The target is a CYTH domain-containing protein from a Crocinitomicaceae bacterium: MEQALDHLEIEHKFLLDNGFDSLKWIESCRALGPLNEKQLLVKDTYYVPGQDQTWIYRHRYDEEIQQLTVKSRGGDTEVRTEINLDLSGDNQDAKISAFLATLHIEEKHEVVKQIHVFDFPDCEVVQYNARCGDRSVSCLEFEAIAARTVHDALSILERYETALGYDSKRRTKINLFDLLVSGVNAGDQP

The starting design is a 65-residue minibinder: SVKFTAEDAIYNEYFKSFARIFIRVLEGGSEAERRANAGTIARNKSALSLLQNMTDEQFARFLRQ

The two are predicted to dock like this:
Amino acid sequence: MEQALDHLEIEHKFLLDNGFDSLKWIESCRALGPLNEKQLLVKDTYYVPGQDQTWIYRHRYDEEIQQLTVKSRGGDTEVRTEINLDLSGDNQDAKISAFLATLHIEEKHEVVKQIHVFDFPDCEVVQYNARCGDRSVSCLEFEAIAARTVHDALSILERYETALGYDSKRRTKINLFDLLVSGVNAGDQP
Amino acid sequence: SVKFTAEDAIYNEYFKSFARIFIRVLEGGSEAERRANAGTIARNKSALSLLQNMTDEQFARFLRQ
């Protein structure tokens, strides 16, 4: 009855620069034997409530899913509460907006992502290019899935990062919303 | 006139479910977390109550505003 009672998103993010070799990346990911590989164009609309800086709502629509999400925004950016509820059918941005208006939304931001996903049994590995207005970023994300503890999740992430050549010195702790919408330059902060 | 459709019913249940789940997760947190989230809990409970008290016609109209 209650779906998705595991409400923690545990992930690491790496900001990419002009030196990133996408072909080598793809070959490396494929060599690890993913269960599934896909490329998607994703529209994420972020809704920021005016009364609470710690939560952000996201409406995601792509070729496969439509989803309403709430994510923790403040605090730990690598271990976040995330609640997703799937909805089938065509994009219904207007209906989602009407509901979210009852929660006092002050900002709405549209982000388009071109993502390349490699699914593993215990980790989702993603490379994406994201754009909001005039701003764009390219990132890698490693998300632990099905872990029962934060500690086990971090061990999972470390294993894939090591295998693919990404270590903690290269990691950014700035979430995508702040990188892309707020304009925080990762070079200034990490 | 505004008709209540089968699609409207899907969204009615969808939004109620979303609010219920979020409230439950926040209320299941520590006492400190519940205090920090008290405003968010109250706002989501108000939204849920609003949805629960709409007639079908009121909800259909709400979606089309």
């Amino acid at each position: 009855m209650e779906q998705a009672l595991d409400h923690l998103e545990i992930e690491h993010k790496f900001l990419l620069d002009n030196g990133f070799d996408s072909l080598k990346w793809i070959e490396s990911c494929r060599a690890l034997g993913p269960l599934n590989e896909k490329q998607l164009l994703v529209k994420d609309t972020y809704y920021v409530p005016g009364q609470d800086q710690t939560w952000i709502y996201r409406h995601r629509y792509d070729e496969e899913i439509q989803q309403l999400t709430v994510k923790s925004r403040g605090g730990d950016t690598e271990v976040r509460t995330e609640i997703n509820l799937d909805l089938s059918g065509d994009n219904q941005d207007a209906k989602i907006s009407a509901f979210l208006a009852t929660l006092h939304i002050e900002e709405k931001h549209e982000v388009v992502k071109q993502i390349h996903v490699f699914d593993f049994p215990d980790c989702e590995v993603v490379q994406y290019n994201a754009r909001c207005g005039d701003r764009s970023v390219s990132c890698l994300e490693f998300e632990a899935i099905a872990a029962r503890t934060v500690h086990d999740a971090l061990s999972i992430l470390e294993r894939y990062e090591t295998a693919l050549g990404y270590d903690s010195k290269r990691r950014t702790k700035i979430n995508l919303f702040d990188l892309l919408v707020s304009g925080v330059n990762a070079g200034d902060q990490p | 006139s505004v008709k209540f459709t089968a699609e409207d019913a899907i969204y009615n249940e969808y939004f109620k479910s979303f609010a219920r789940i979020f409230i439950r997760v926040l209320e299941g947190g520590s006492e400190a977390e519940r205090r920090a989230n008290a405003g968010t809990i109250a706002r989501n409970k108000s939204a849920l109550s609003l949805l629960q008290n709409m007639t079908d016609e009121q909800f259909a109209r709400f979606l089309r505003q």

The site on the target combines strands, carrying W55, Y57, L68, V70, I83 and L85, with a helix carrying K95, F99 and L103. It is largely hydrophobic, bordered by polar loop residues such as D52, S88 and Q92. The binder has three helices, the first making most of the contacts. All structures and binding effects here are model predictions, not experimental findings.

## Trial 1: F62Y

Should the binder carry F62Y, its predicted affinity will fall sharply. F62, in helix 3, rests against target A98, F99 and T102. Tyrosine keeps no steady target contact, and the binding pose shifts. The only addition is a hydroxyl, which is probably hard to accommodate on this mostly nonpolar patch.

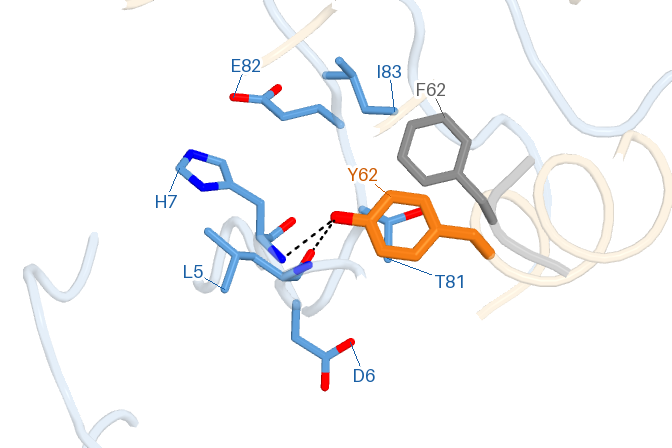
F62Y in superimposed binders near target H7, T81 and I83, with the old side chain gray, the new one orange and target residues blue. The close-ups each come from a single predicted structure, whose polar contacts are dashed; some don't hold up in repeat predictions, and the text doesn't count them.

## Trial 2: F18R, I21L, R24P

The variant with F18R, I21L and R24P, all in helix 1, is expected to bind far more weakly than the current lead. No reliable complex emerges. F18 lies among target Y57, L68, T69, V70, L85 and F99, whereas I21 only grazes the target and R24 has no steady contact. Burying a charge at 18 or disrupting the helix with proline could each be responsible.

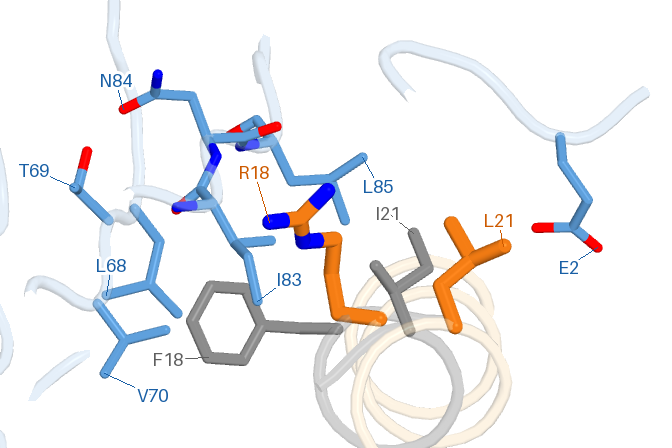
F18R and I21L overlaid near target L68, V70, I83 and L85.

## Trial 3: R24Y, L26F, L51V

As a result of R24Y, L26F and L51V, much predicted affinity is lost. The model cannot place the binder with confidence. In the current lead, L26 of helix 1 meets target W55 and L51 of helix 2 meets target F99. Phenylalanine may crowd the first contact and valine may fall short of the second, but the three mutations cannot be separated.

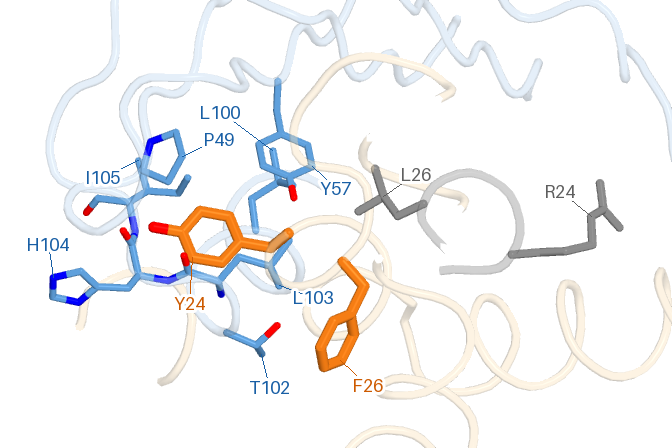
L26F and R24Y overlaid near target Y57, L103 and H104.

## Trial 4: L63V

It seems from the prediction that L63V is favorable to binding. At this helix 3 position, both leucine and the shorter valine lie against target K95, whose hydrocarbon stem can pair with nonpolar groups. Binder R64 also moves close to K95, bringing two positive charges together, so the contacts do not explain the gain. L63V is carried forward in the current lead.

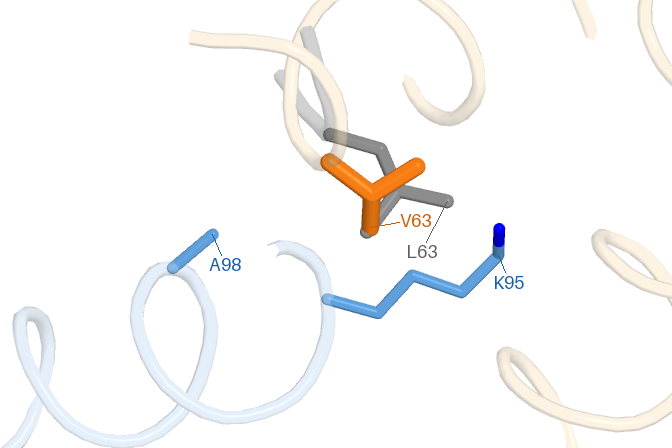
L63V beside target K95 and A98.

## Trial 5: Y11D, F22H, V63I

Introducing Y11D, F22H and V63I greatly lowers the computed affinity. Y11, in helix 1, lies against target L87, Q92 and K95 and hydrogen-bonds to Q66 and the S88 backbone. Aspartate keeps none of this. Histidine at 22 retains target W55, V70 and I83 but loses Y57, while I63 still touches K95. Binder E7 also loses its hydrogen bond to target Q92, and binder R64 moves away from K95. Y11D removes the most contacts, though its share of the loss is uncertain.

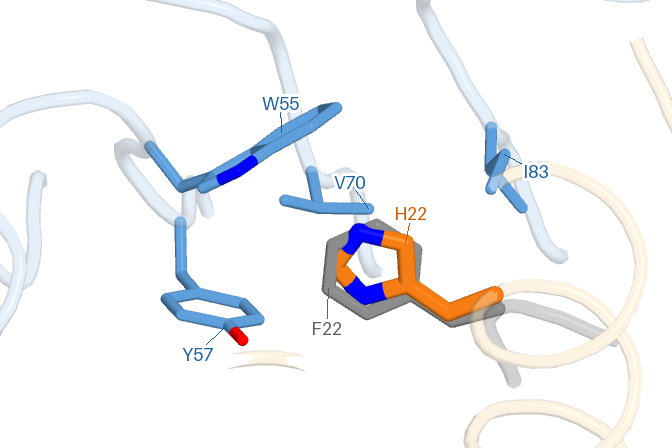
F22H with target W55, Y57, V70 and I83.

## Trial 6: F22M

After F22M, the modelled affinity is much lower. The F22 ring, on helix 1, spans target W55, Y57, V70 and I83, but methionine reaches only V70. Methionine is hydrophobic yet narrow and flexible, while the histidine tried earlier is flat yet smaller and more polar. The position appears to need a broad, nonpolar ring.

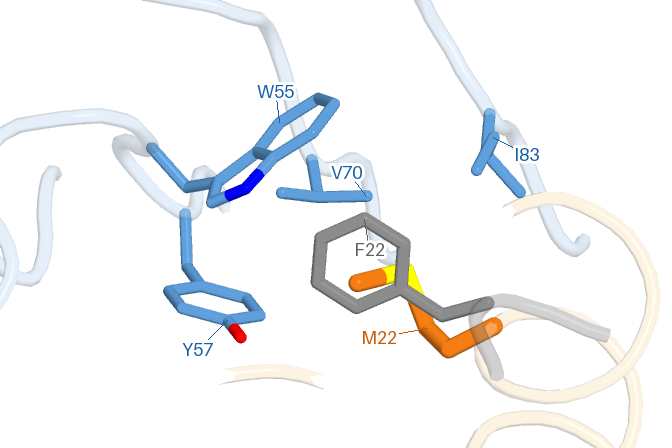
F22M with target W55, Y57, V70 and I83.

## Trial 7: T40Y

Should the binder carry T40Y, its affinity is predicted to drop steeply. T40, in helix 2, hydrogen-bonds to target D52 and sits against W55. The variant adopts a different pose, with Y40 against target D86, L87 and S88. The ring is probably too large for the space threonine occupies.

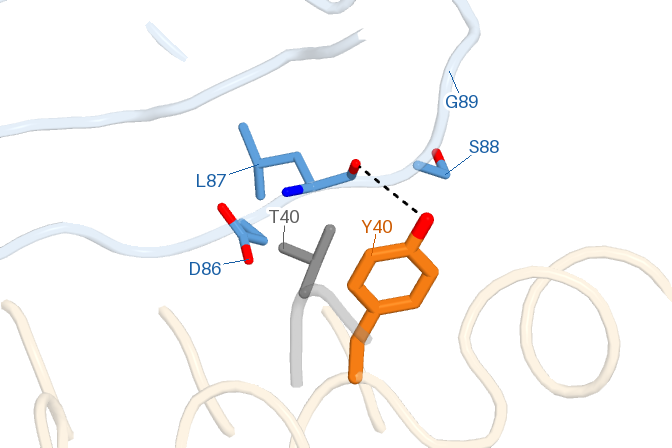
T40Y in superimposed binders near target D86, L87 and S88.

## Trial 8: A36F

The A36F variant is predicted to bind far more weakly than the current lead. A36, in helix 2, only brushes target D52, yet with phenylalanine there the model finds no dependable pose. So slight a contact does not explain the result. The bulky ring may disturb the binder's own packing.

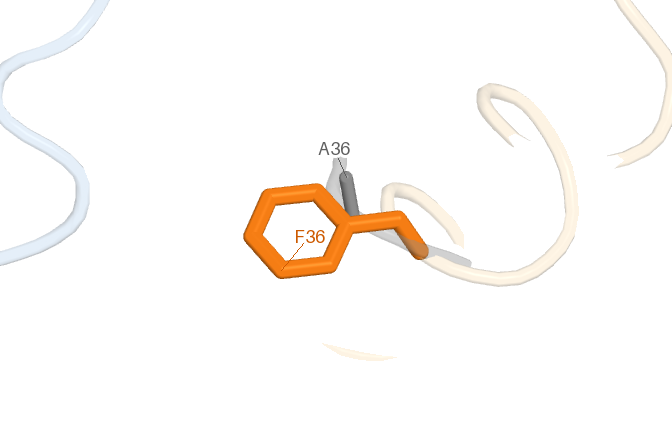
A36F overlaid on the current lead's pose, with no target residue close enough to draw.

## Trial 9: N44R

As a result of N44R, predicted affinity is lost. In the current lead, N44 of helix 2 lightly touches target Y57 and L103. Arginine forms a salt bridge with target D52, hydrogen-bonds to Y57 and rests on L103, and binder T40 gains packing against D52. However, binder F22 loses target Y57, and binder N37 loses both its hydrogen bond and its packing with target W55. The new polar contacts apparently do not repay these losses.

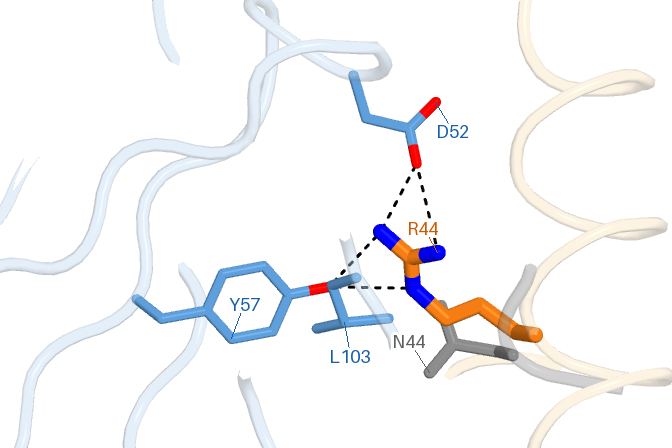
N44R with target D52, Y57 and L103.

## Trial 10: V25Q

In the model, V25Q seems strongly unfavorable to binding. V25, in helix 1, fits against target H7 and I83, and the glutamine variant has no well-defined pose. A longer side chain ending in a polar amide is probably a poor partner for the isoleucine.

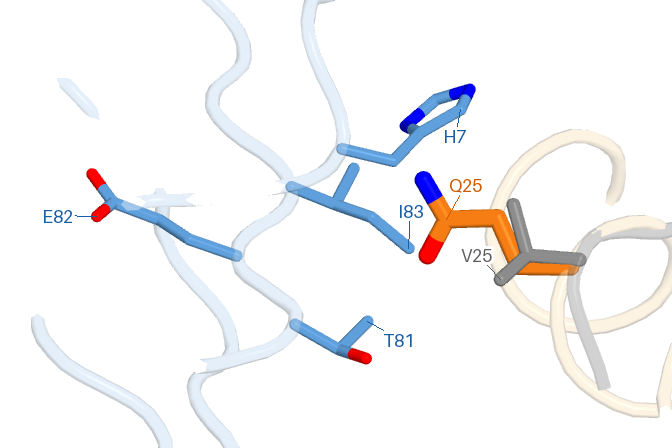
V25Q overlaid near target H7, T81 and I83.

## Trial 11: F18L

Introducing F18L lowers the predicted affinity by a wide margin. Leucine keeps target L68 and L85 but gives up Y57, T69, V70 and F99. Binder F22 also loses target Y57, and binder N37 no longer lies against target W55. Hydrophobicity alone seems insufficient: the phenylalanine ring bridges the target's strands and helix, and may seat neighboring binder residues too.

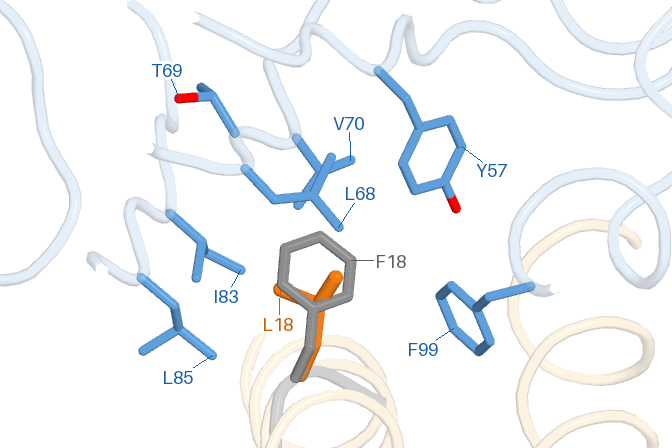
F18L among target Y57, L68, V70, L85 and F99.

## Trial 12: L51E

After L51E, the expected affinity is far lower. No convincing complex is modelled. L51 covers part of target F99, and glutamate would put a charge against that nonpolar ring, probably at a high cost in lost hydration. The earlier variant containing L51V also fared poorly, though it carried other mutations.

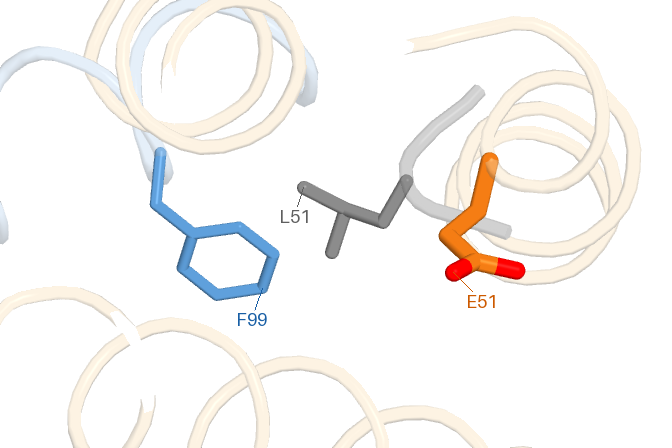
L51E overlaid beside target F99.

## Trial 13: E7Y, F15V, T40K

Should the binder carry E7Y, F15V and T40K, its computed affinity will fall a long way. In the current lead, helix 1 uses E7 to hydrogen-bond to target Q92 and F15 to cover target K95, I96 and F99. The variant binds in another pose: Y7 meets target Q51, V15 meets W55, Y57 and V70, and K40 leaves D52 and W55 for D86 and S88. Losing a ring at 15 and adding length at 40 are both plausible causes.

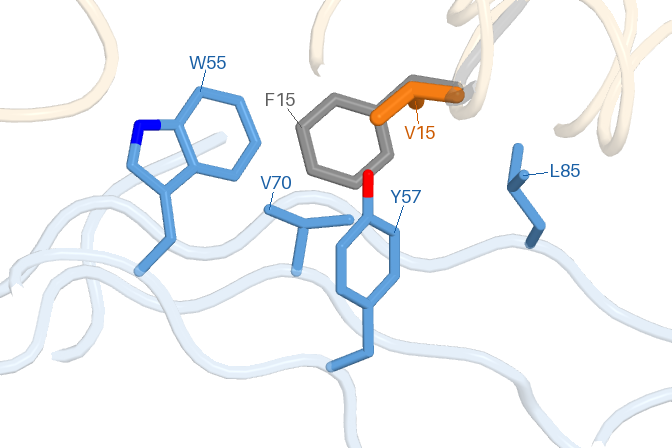
F15V in superimposed binders near target W55, Y57, V70 and L85.

## Trial 14: A19L, R35E, R43A

The variant with A19L, R35E and R43A is expected to bind more strongly than the current lead. A19, in helix 1, has no steady target contact, whereas leucine reaches target F99 and L103. In helix 2, position 35 stays clear of the target, and R43A reduces packing against target L103 and H104 to a light touch. The added hydrophobic contact is a plausible source of the gain, but no mutation is tested alone. All three are carried forward.

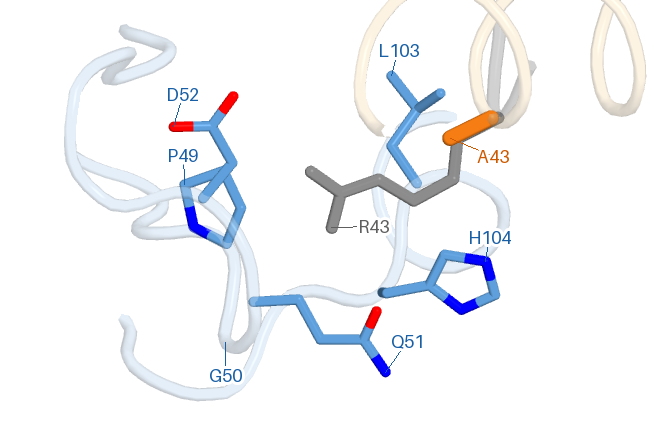
R43A near target Q51, D52, L103 and H104.

## Trial 15: F15R, T40R, V63Y

As a result of F15R, T40R and V63Y, a great deal of predicted affinity is lost. The binder's placement becomes uncertain. Arginine at 15 would bring a charge to target I96 and F99, next to the positive K95. Positions 40 and 63 both grow considerably, and might crowd target W55 and K95 respectively. Any of these could contribute.

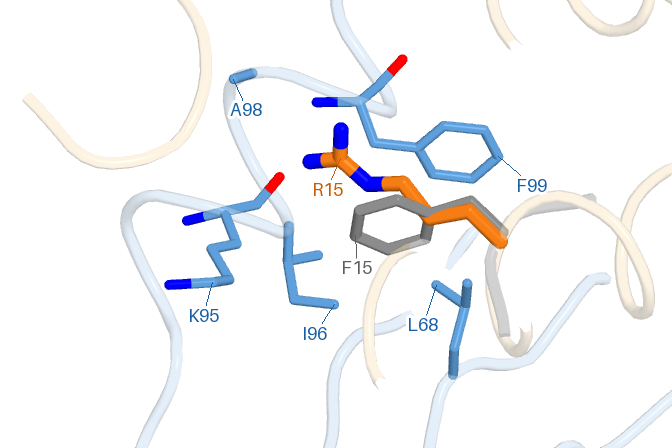
F15R overlaid near target K95, I96 and F99.

## Trial 16: Y14G, N37L, R64F

Together, Y14G, N37L and R64F seem highly unfavorable to predicted binding. Again there is no trustworthy pose. Y14, in helix 1, lies along target L85, L87 and S88 and hydrogen-bonds to S88. Glycine removes that side chain and tends to loosen helices, while leucine cannot make N37's hydrogen bond to target W55. R64F removes a positive charge near target K95, but any benefit is hidden.

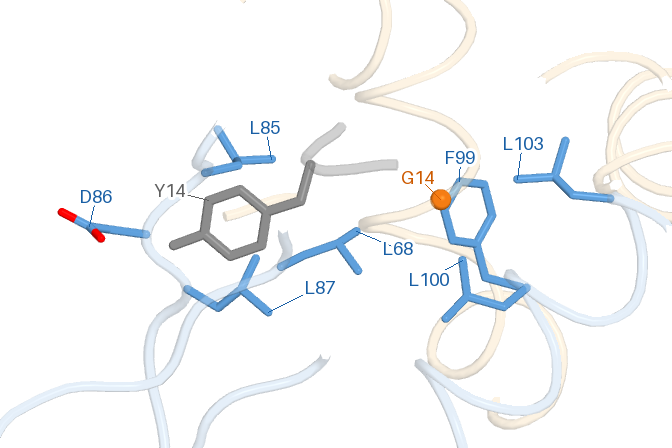
Y14G overlaid near target L85, D86 and L87.

## What the target wants

The best design carries L63V, A19L, R35E and R43A, and is predicted to bind far better than the start: SVKFTAEDAIYNEYFKSFLRIFIRVLEGGSEAEREANAGTIAANKSALSLLQNMTDEQFARFVRQ

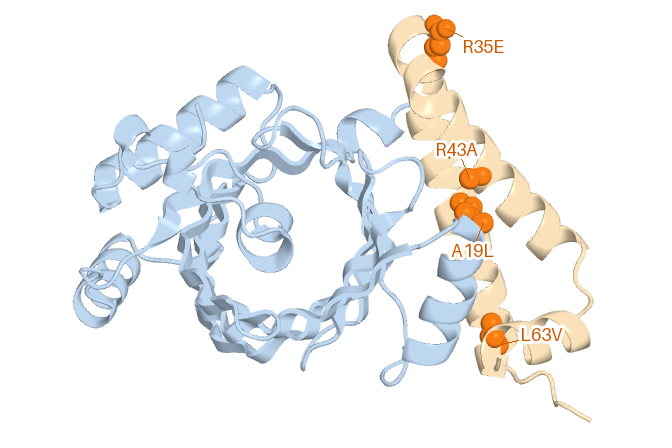
The final complex, with the target pale blue, the binder pale orange and side chains that differ from the start as orange spheres.

The predictions favor a broad hydrophobic face on helix 1. Binder F18 and F22 cover the target's strands, and smaller nonpolar side chains do not replace them. Binder V25 suits target H7 and I83. Around target F99, the best design places F15, L19, L51 and F62, with direct evidence for keeping 51 and 62 nonpolar. Beside target K95, valine is preferred to leucine at binder position 63.

Polar contacts line the edges. Binder E7 and D8 form salt bridges with target K95, Y11 and Y14 hydrogen-bond to target S88, and N37, T40 and N44 hydrogen-bond to target W55, D52 and Y57 respectively. Of these binder residues, only T40 and N44 are tested alone.

The predictions argue against charged or polar groups on the hydrophobic face, bulky side chains at binder positions 36 and 40, and new salt bridges that come at the expense of contacts with target W55 and Y57.